# Interface mutations in a minibinder against a putative type III secreted effector

The target was a putative type III secreted effector protein from Enterobacterales, or possibly one domain of it: MLEILETLPLIAIISVTPESNTVRFKLDDILGMAKDYNHSACIGLSLLDKNGIPDKALQHITLLLASREETKDYALQLHEERWWLWLRCNAESKTEELSILLEQLLALSRYIISQVSVITSLDRQAIGKVVI

The starting design was an 84-residue minibinder: NKDFYEDENGEPQEEPLADFSDEEVDKGFQELKKIFAPNGDLEELIKILERFIEITKELEKEMPGIYPLQLKALRNLLEKAKSQ

This is the structural model for those sequences.
């Protein structure tokens, strides 16, 4: 999987760590990481800083991802002081399949960032509506 | 040390989220029912949740540090389903 990543037009490789089968890259302007395992691989995008997801939003999004068949292979992880969205995929994925999965990962990442922004704005509006 | 979970080396010692609220678990459970138990058959939904948990545990063994939050979410949903 990792060798195919550098062939993709929107991927810019940052670093390769062969001893851990890990690649760091940019997808557009978003920092990413990919790691090969025995039968699976995981590809992650760095979404928001540690404090960028309020607990209510984190609970809602995590439960949403866990409760749907189409998102069961996604997971949120706090890593390196940032929230990462990971996708599990087949380590033997073909280039075209990987390209589709990256588009889906990017789309879900943007959706999550958007949902966090909406939830944060509603919380601020609710606080402002408290009688003062 | 609430940040301890950020390291992929992490044996979980502190979770990034203390507990899911009952409100949020109920919301997720109702959505799950719409998808997997539209006829109210919770026995099948419980089996699906147990399967998701086992799959996710195997993924976590292969890719340590990625899935503990998702596992916690799934376990809360399973507990909710069993308590009905």
């Amino acid at each position: 999987m990792l060798e195919i990543l550098e062939t993709l037009p929107l991927i810019a490789i940052i670093s390769v760590t062969p001893e851990s089968n890990t690649v760091r890259f940019k997808l557009d302007d978003i920092l990413g990481m990919a790691k090969d395992y025995n039968h699976s691989a995981c590809i992650g995008l760095s979404l928001l800083d540690k404090n960028g997801i309020p607990d209510k939003a984190l609970q809602h999004i995590t439960l949403l991802l866990a409760s749907r068949e189409e998102t069961k292979d996604y997971a949120l992880q706090l890593h390196e002081e940032r929230w990462w969205l990971w996708l599990r995929c087949n380590a033997e994925s073909k280039t075209e399949e990987l390209s589709i999965l990256l588009e889906q990962l990017l789309a879900l990442s943007r959706y999550i960032i958007s949902q966090v922004s909406v939830i944060t704005s509603l919380d601020r509006q609710a606080i402002g509506k408290v009688v003062i | 040390n609430k940040d301890f979970y950020e390291d992929e080396n992490g044996e979980p010692q502190e979770e990034p989220l203390a507990d899911f609220s009952d409100e949020e678990v109920d919301k997720g459970f109702q959505e799950l029912k719409k998808i997997f138990a539209p006829n109210g058959d919770l026995e099948e939904l419980i089996k699906i949740l147990e399967r998701f948990i086992e799959i996710t545990k195997e993924l976590e063994k292969e890719m340590p540090g990625i899935y503990p939050l998702q596992l916690k979410a799934l376990r809360n949903l399973l507990e909710k389903a069993k308590s009905q």

The site combined a target helix, running from Asp55 to Ser67, with neighbouring loops and with strands bearing Cys42, Trp83, Trp86 and Arg88. The binder covered it mainly with three helices and their adjoining loops. All structures and outcomes were computed, so every change in binding described here is a prediction rather than a measurement. Each mutant was made from the running best and compared with it.

## 1. L17P+D19G+F20I+A73L

L17P+D19G+F20I+A73L scored far below the starting design and was dropped. Binder Leu17, Phe20 and Ala73 had lined the target helix, the last two against Thr62 and Leu63, while binder Asp19 only grazed it. The mutant could not be placed reliably. Crowding at position 73 or a reshaped loop may have been responsible.

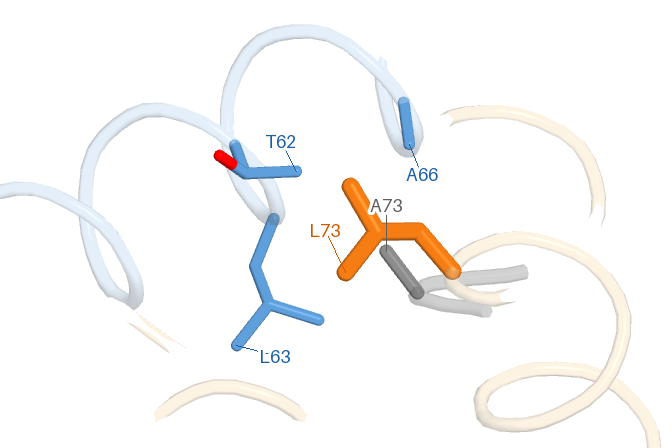
A73L laid onto the earlier pose, with the old side chain gray, the new one orange, and target Thr62, Leu63 and Ala66 blue. Only one of the repeated predictions is pictured each time, with dashes for its possible hydrogen bonds; the discussion ignores those that don't recur across predictions.

## 2. M63I

M63I was predicted to be helpful and became the running best. Binder Met63, in a loop, had rested against target Tyr37, Cys42 and Arg88. Isoleucine kept these partners and added Ser40, while binder Tyr67 and Gln70 gained hydrogen bonds to the target backbone at Asp73 and Tyr74. The branched side chain may have helped seat the adjacent third helix.

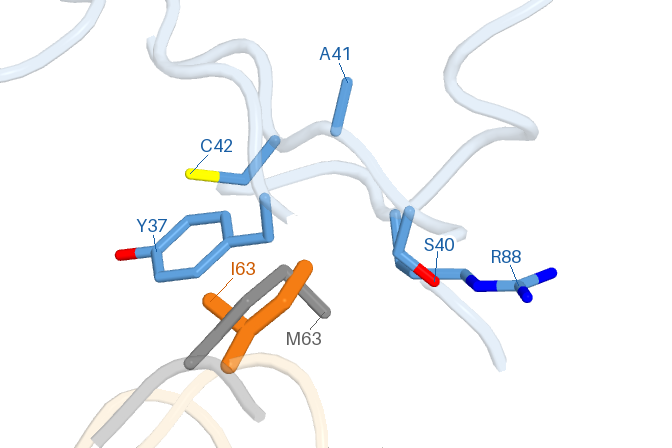
M63I beside target Tyr37, Ser40, Cys42 and Arg88.

## 3. E24R+E62M

E24R+E62M gave a large predicted loss. Binder Glu24 had lain against target Lys56 and Gln59, and binder Glu62 had formed a hydrogen bond with target Ser40 and a salt bridge with Arg88. No dependable model of the complex emerged. Methionine cannot replace that polar pairing, and arginine may have been repelled by target Lys56.

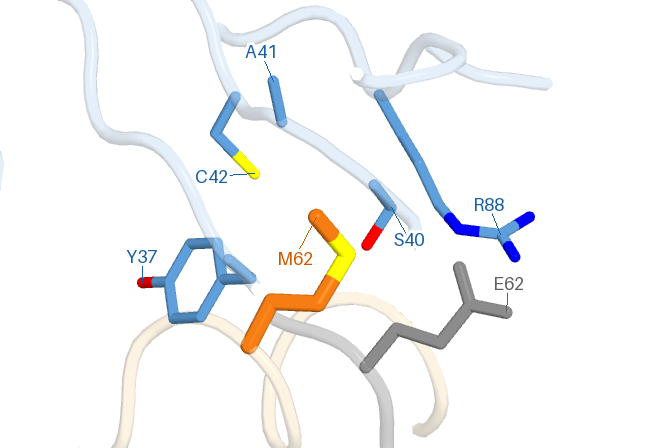
E62M near target Tyr37, Ser40 and Arg88.

## 4. F52R+I63M

F52R+I63M outperformed the running best in silico and replaced it. In the binder's second helix, Phe52 had leaned on polar target residues Ser67, Glu69 and Lys72. Arginine instead formed a salt bridge with target Glu69 and a hydrogen bond to the Ala66 backbone. The restored Met63 kept isoleucine's partners, so better charge matching was a plausible, though not isolated, explanation.

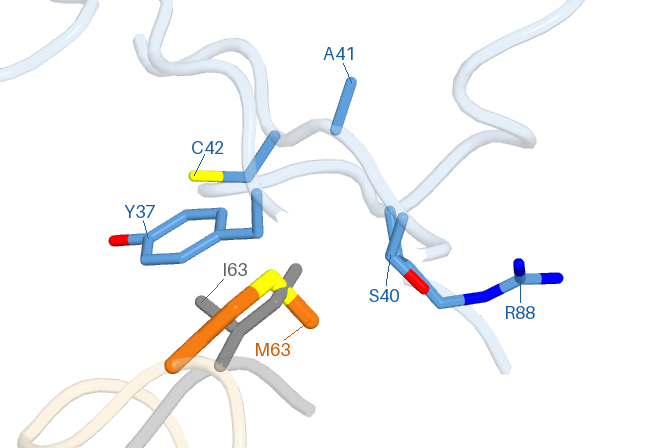
I63M among target Tyr37, Ser40, Cys42 and Arg88.

## 5. Q70I+A73L

Q70I+A73L was far inferior by the score. On the binder's third helix, Gln70 had touched target Ala66, and Ala73 had fitted against target Thr62 and Leu63. The mutant's position was too uncertain to assign contacts. Leucine may have needed more room than the facing helices allowed, and isoleucine removed a polar group.

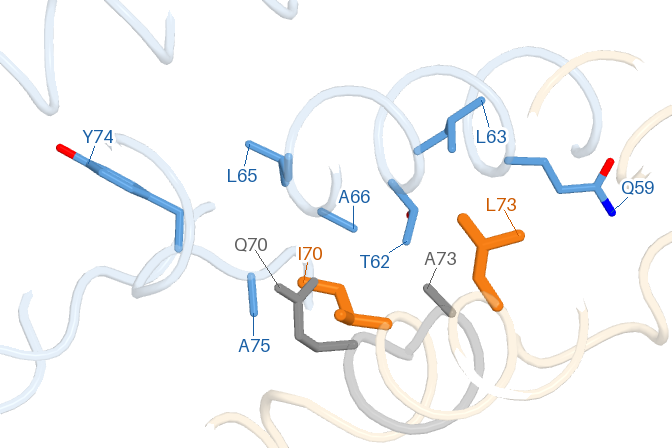
Q70I+A73L facing target Thr62, Leu63, Ala66 and Tyr74.

## 6. D19T+G65S+Y67W+L77D

D19T+G65S+Y67W+L77D was predicted to be very harmful. The backbone of binder Gly65 had hydrogen-bonded to target Gln77, and binder Tyr67 and Leu77 had covered target Ala75 and Leu63, respectively; binder Asp19 was peripheral. Without a trustworthy complex the cause remained open, although a charge beside hydrophobic Leu63 was one likely penalty.

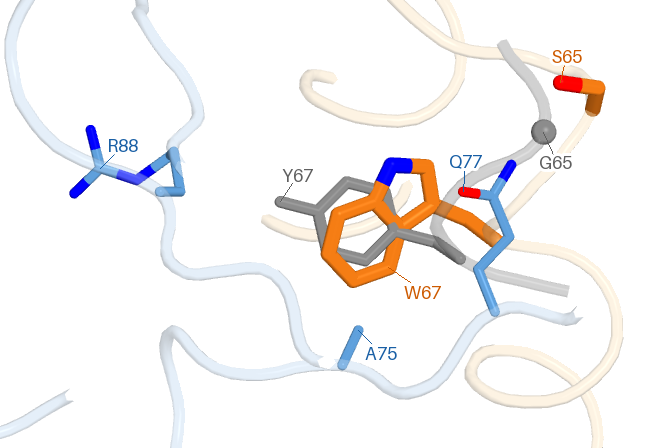
Y67W and G65S laid onto the earlier pose, with target Ala75, Gln77 and Arg88.

## 7. S21Y+L32T+F36K+I66L

S21Y+L32T+F36K+I66L underperformed badly in silico. Binder Ser21 had hydrogen-bonded to target Gln59 through both backbone and side chain, and binder Ile66 had nestled against target Cys42 and Trp86. In the binder's first helix, Leu32 had met target Ser67, and Phe36 had brushed target Glu69. The mutant found no convincing placement, perhaps partly because tyrosine could not reproduce serine's short-range bond.

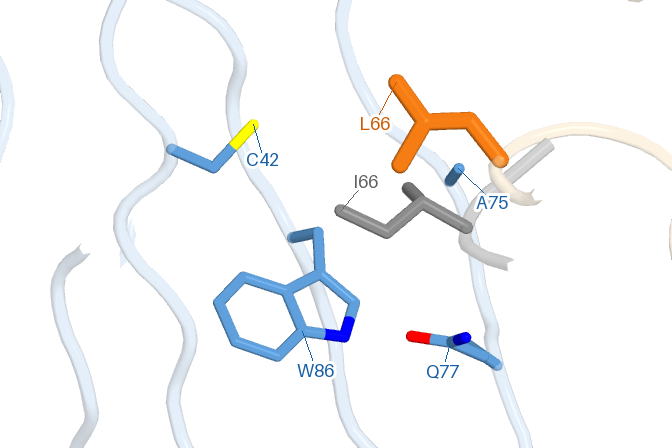
I66L beside target Cys42, Ala75, Gln77 and Trp86.

## 8. L32M+R52Q+I66L+Q70H

L32M+R52Q+I66L+Q70H scored below the running best. Binder Met32 and Leu66 preserved their predecessors' contacts, and His70 reached target Lys72 and the Tyr74 backbone. Binder Gln52, however, lost both the salt bridge to target Glu69 and the hydrogen bond to Ala66. Removing that charge was the most visible cost, though other mutations may have contributed.

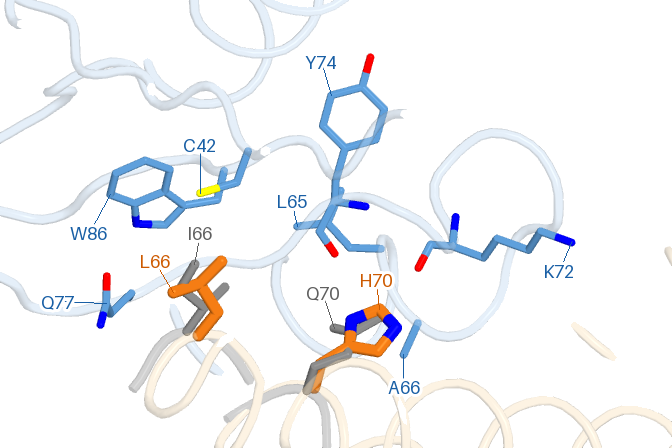
Q70H and I66L with target Cys42, Ala66, Lys72, Tyr74 and Trp86.

## 9. E31L+A73Q

A large predicted loss followed E31L+A73Q. Binder position 31 made only glancing contact with target Ser67 before and after, whereas Gln73 met target Leu58 and Thr62 in place of Thr62 and Leu63. The binder shifted, separating its Phe20 from target Leu63 and breaking the Ser21 side-chain bond to target Gln59. Glutamine was probably too large for the space.

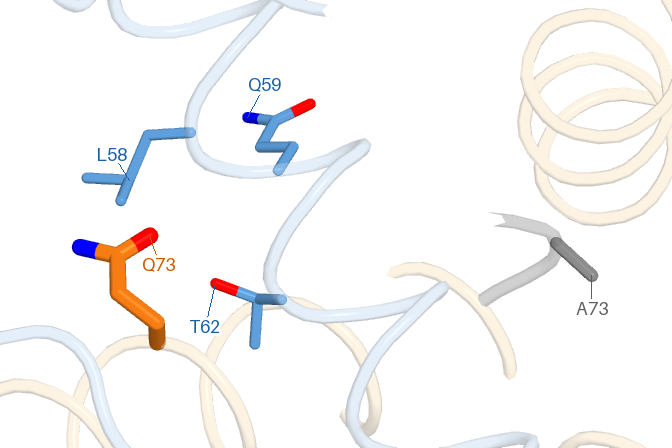
A73Q near target Leu58, Gln59 and Thr62, with the old binder laid onto the new pose.

## 10. G28Y+L32A

G28Y+L32A was superior by the score, and both mutations were carried forward. Binder Gly28, in the first helix, had scarcely reached the target. Tyrosine spread across target His60, Leu63, Leu64 and Ser67 and hydrogen-bonded to His60. Binder Ala32 largely withdrew from target Ser67, but may have made room for the ring one helical turn away.

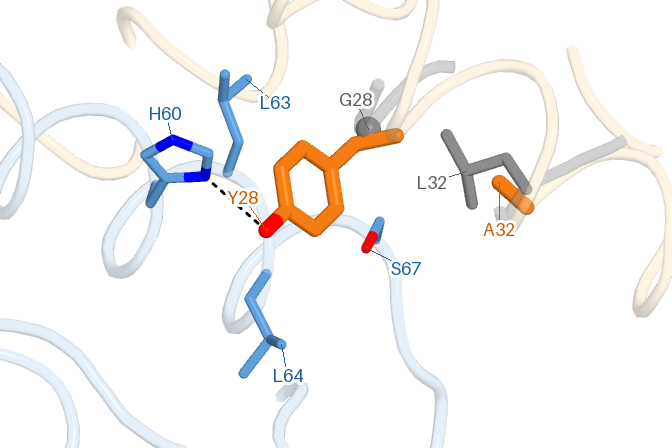
G28Y+L32A opposite target His60, Leu63, Leu64 and Ser67.

## 11. E8L+A18L+Y28G+L59Y

E8L+A18L+Y28G+L59Y brought a predicted gain and became the running best. Binder Leu18 gave a previously idle loop position contacts with target Asp55, Leu58 and Gln59. Binder Tyr59 stayed against target Arg88 and added a hydrogen bond to Asp73, which leucine could not offer. These additions apparently outweighed the lost Tyr28 contacts, perhaps helped by binder Glu31 settling onto target Leu64 and Ser67. Binder position 8 made no lasting contact in either form.

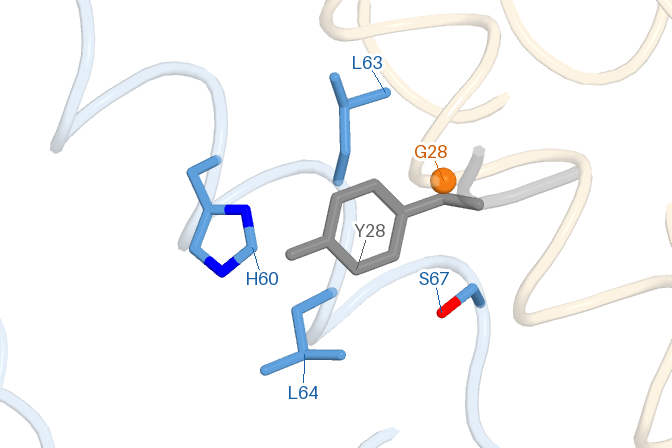
Y28G opposite target His60, Leu63, Leu64 and Ser67.

## 12. L74M+L77I

L74M+L77I was predicted to be harmless, but offered no clear gain and was not kept. In the binder's third helix, Ile77 covered target Leu63, Ala66 and Ser67 as leucine had, while Met74 loosened its contact with target Ala66. This patch seemed to accept hydrophobic side chains of similar size.

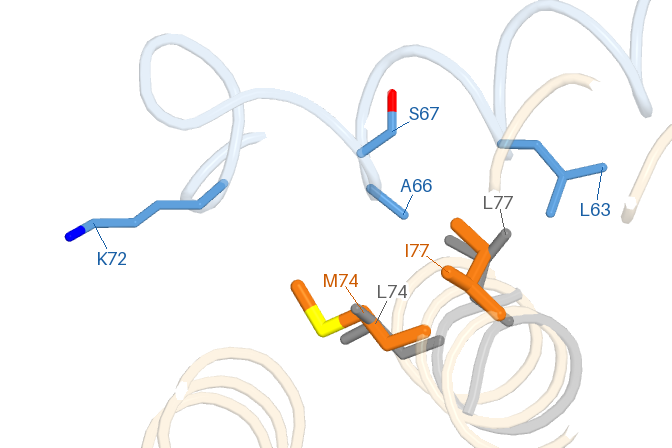
L74M+L77I beside target Leu63, Ala66, Ser67 and Lys72.

## 13. E31V+Q70R

E31V+Q70R scored about level with the running best, which was retained. Binder Val31 stayed against target Leu64 and Ser67 but gave up a salt bridge to Arg68. Binder Arg70 left target Ala66, kept the backbone hydrogen bond to Tyr74, and added others to Leu65, Thr71 and Lys72. The exposed backbone evidently accommodated a long donor, and gains and losses may have cancelled.

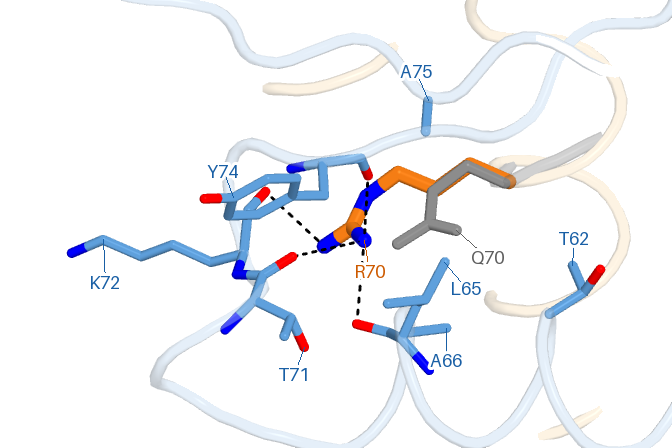
Q70R among target Leu65, Thr71, Lys72 and Tyr74.

## 14. M63I+Q70N

M63I+Q70N underperformed in silico. Binder Ile63 retained methionine's partners, and Asn70 still bonded to the target Tyr74 backbone but traded Ala66 for Ala75. Binder Glu31 also lost its hold on target Leu64, Ser67 and Arg68. Because M63I alone had helped earlier, the shorter amide was the likelier cause, although the background had since changed.

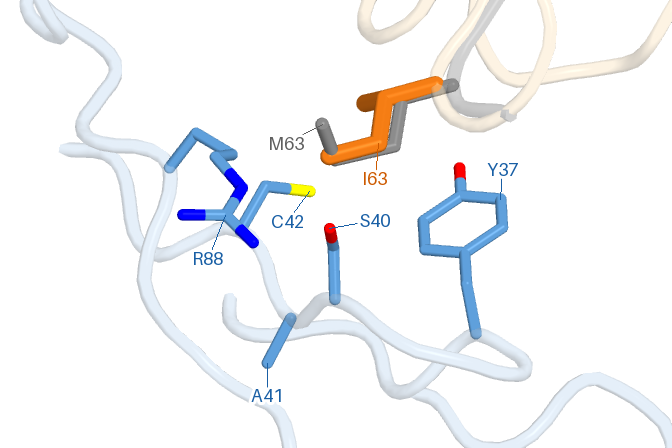
M63I with target Tyr37, Ser40, Cys42 and Arg88.

## 15. E31M+F36D+L69P+L77Y

E31M+F36D+L69P+L77Y was predicted to be harmful. Binder Leu69 had bridged target Leu58, Thr62 and Trp83; proline surrendered nearly all of this and may have distorted the third helix. Binder Met31 lost target Leu64 and Arg68, and Asp36 left the like-charged target Glu69. A new hydrogen bond from binder Tyr77 to the target Leu63 backbone apparently did not compensate.

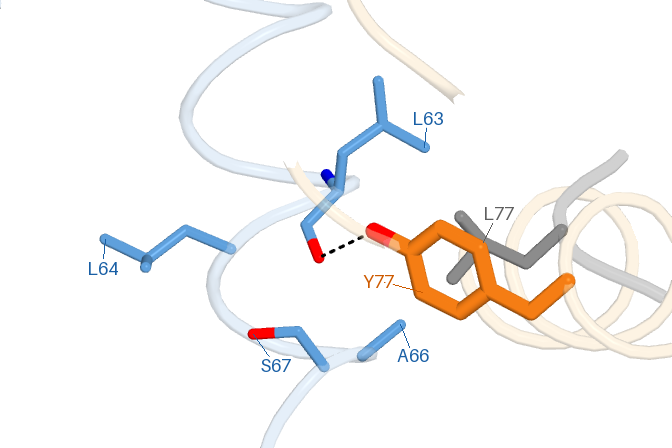
L77Y facing target Leu63, Leu64, Ala66 and Ser67.

## 16. L18P+E31I

L18P+E31I was roughly neutral by the score and was not carried forward. Binder Pro18 held target Leu58 but released Asp55 and Gln59, and binder Ile31 held target Leu64 and Ser67 without the Arg68 salt bridge. The lost contacts therefore seemed dispensable in this setting.

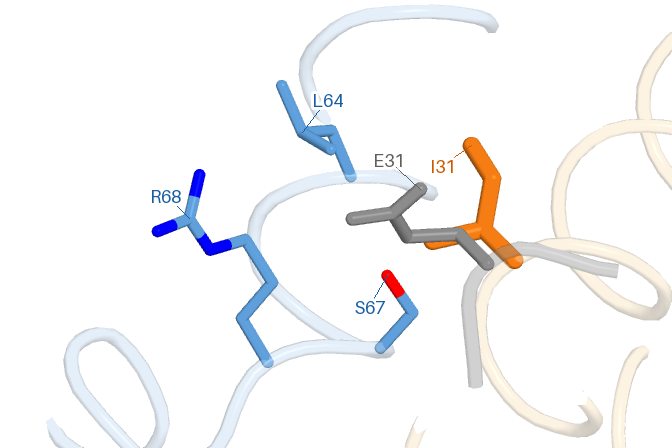
E31I beside target Leu64, Ser67 and Arg68.

## 17. E24T+M63L

E24T+M63L scored far below the running best. Binder Thr24 left target Lys56 but hydrogen-bonded to Gln59, while the leucine at binder position 63 lost target Ser40. Binder Glu31 and Glu62 also shed some packing. Removing an acid near target Lys56 may have mattered, but these modest changes did not explain the size of the loss.

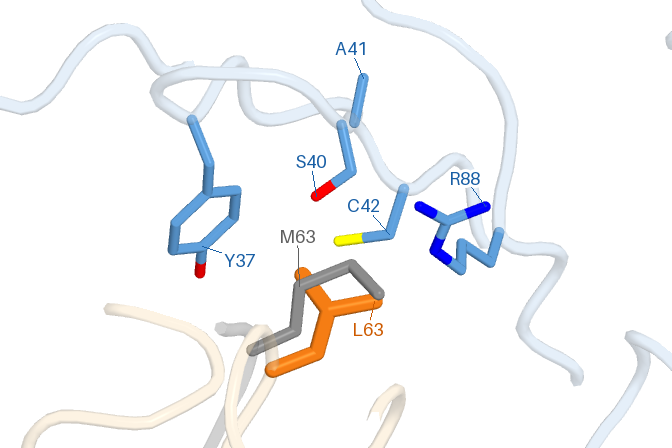
M63L near target Tyr37, Ser40, Cys42 and Arg88.

## What the predictions favored

The overall best was mutant 11, which scored far above the start, had a confidently predicted interface, and carried E8L+A18L+L32A+F52R+L59Y: NKDFYEDLNGEPQEEPLLDFSDEEVDKGFQEAKKIFAPNGDLEELIKILERRIEITKEYEKEMPGIYPLQLKALRNLLEKAKSQ

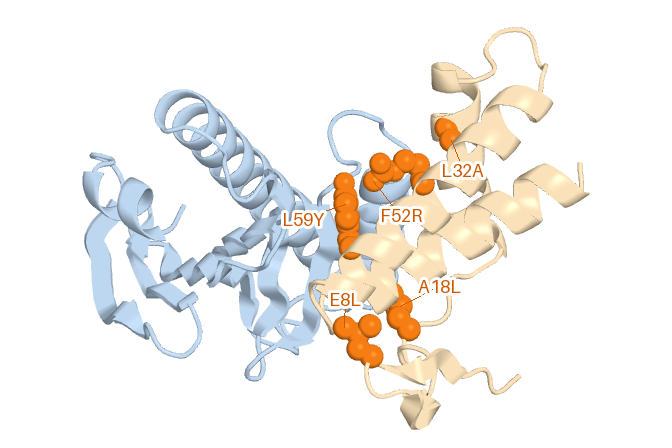
The final complex, with the target pale blue, the binder pale orange, and side chains that differ from the start as orange spheres.

The predictions favored hydrophobic cover for the target helix, supplied by binder Leu18, Phe20, Leu69 and Leu77 around a small Ala73. Over the target's strands, they favored isoleucine at binder position 66 and methionine or, depending on background, isoleucine at 63.

Polar partners surrounded this core. The preferred designs placed binder Ser21 at target Gln59, Glu24 near target Lys56, Glu62 at target Ser40, and Tyr59 at target Asp73. Arginine suited binder position 52, near target Glu69 and Lys72, although its salt bridge was not evident in the final model. Binder position 70 accepted the long hydrogen-bond donors glutamine and arginine, while position 31 tolerated valine and isoleucine.

The predictions argued against enlarging binder Ala73, replacing the acids at 24 and 62, shortening Gln70, or introducing proline at 69 or aspartate at 77. Each of these appeared only alongside other mutations, so the individual penalties remain inferences.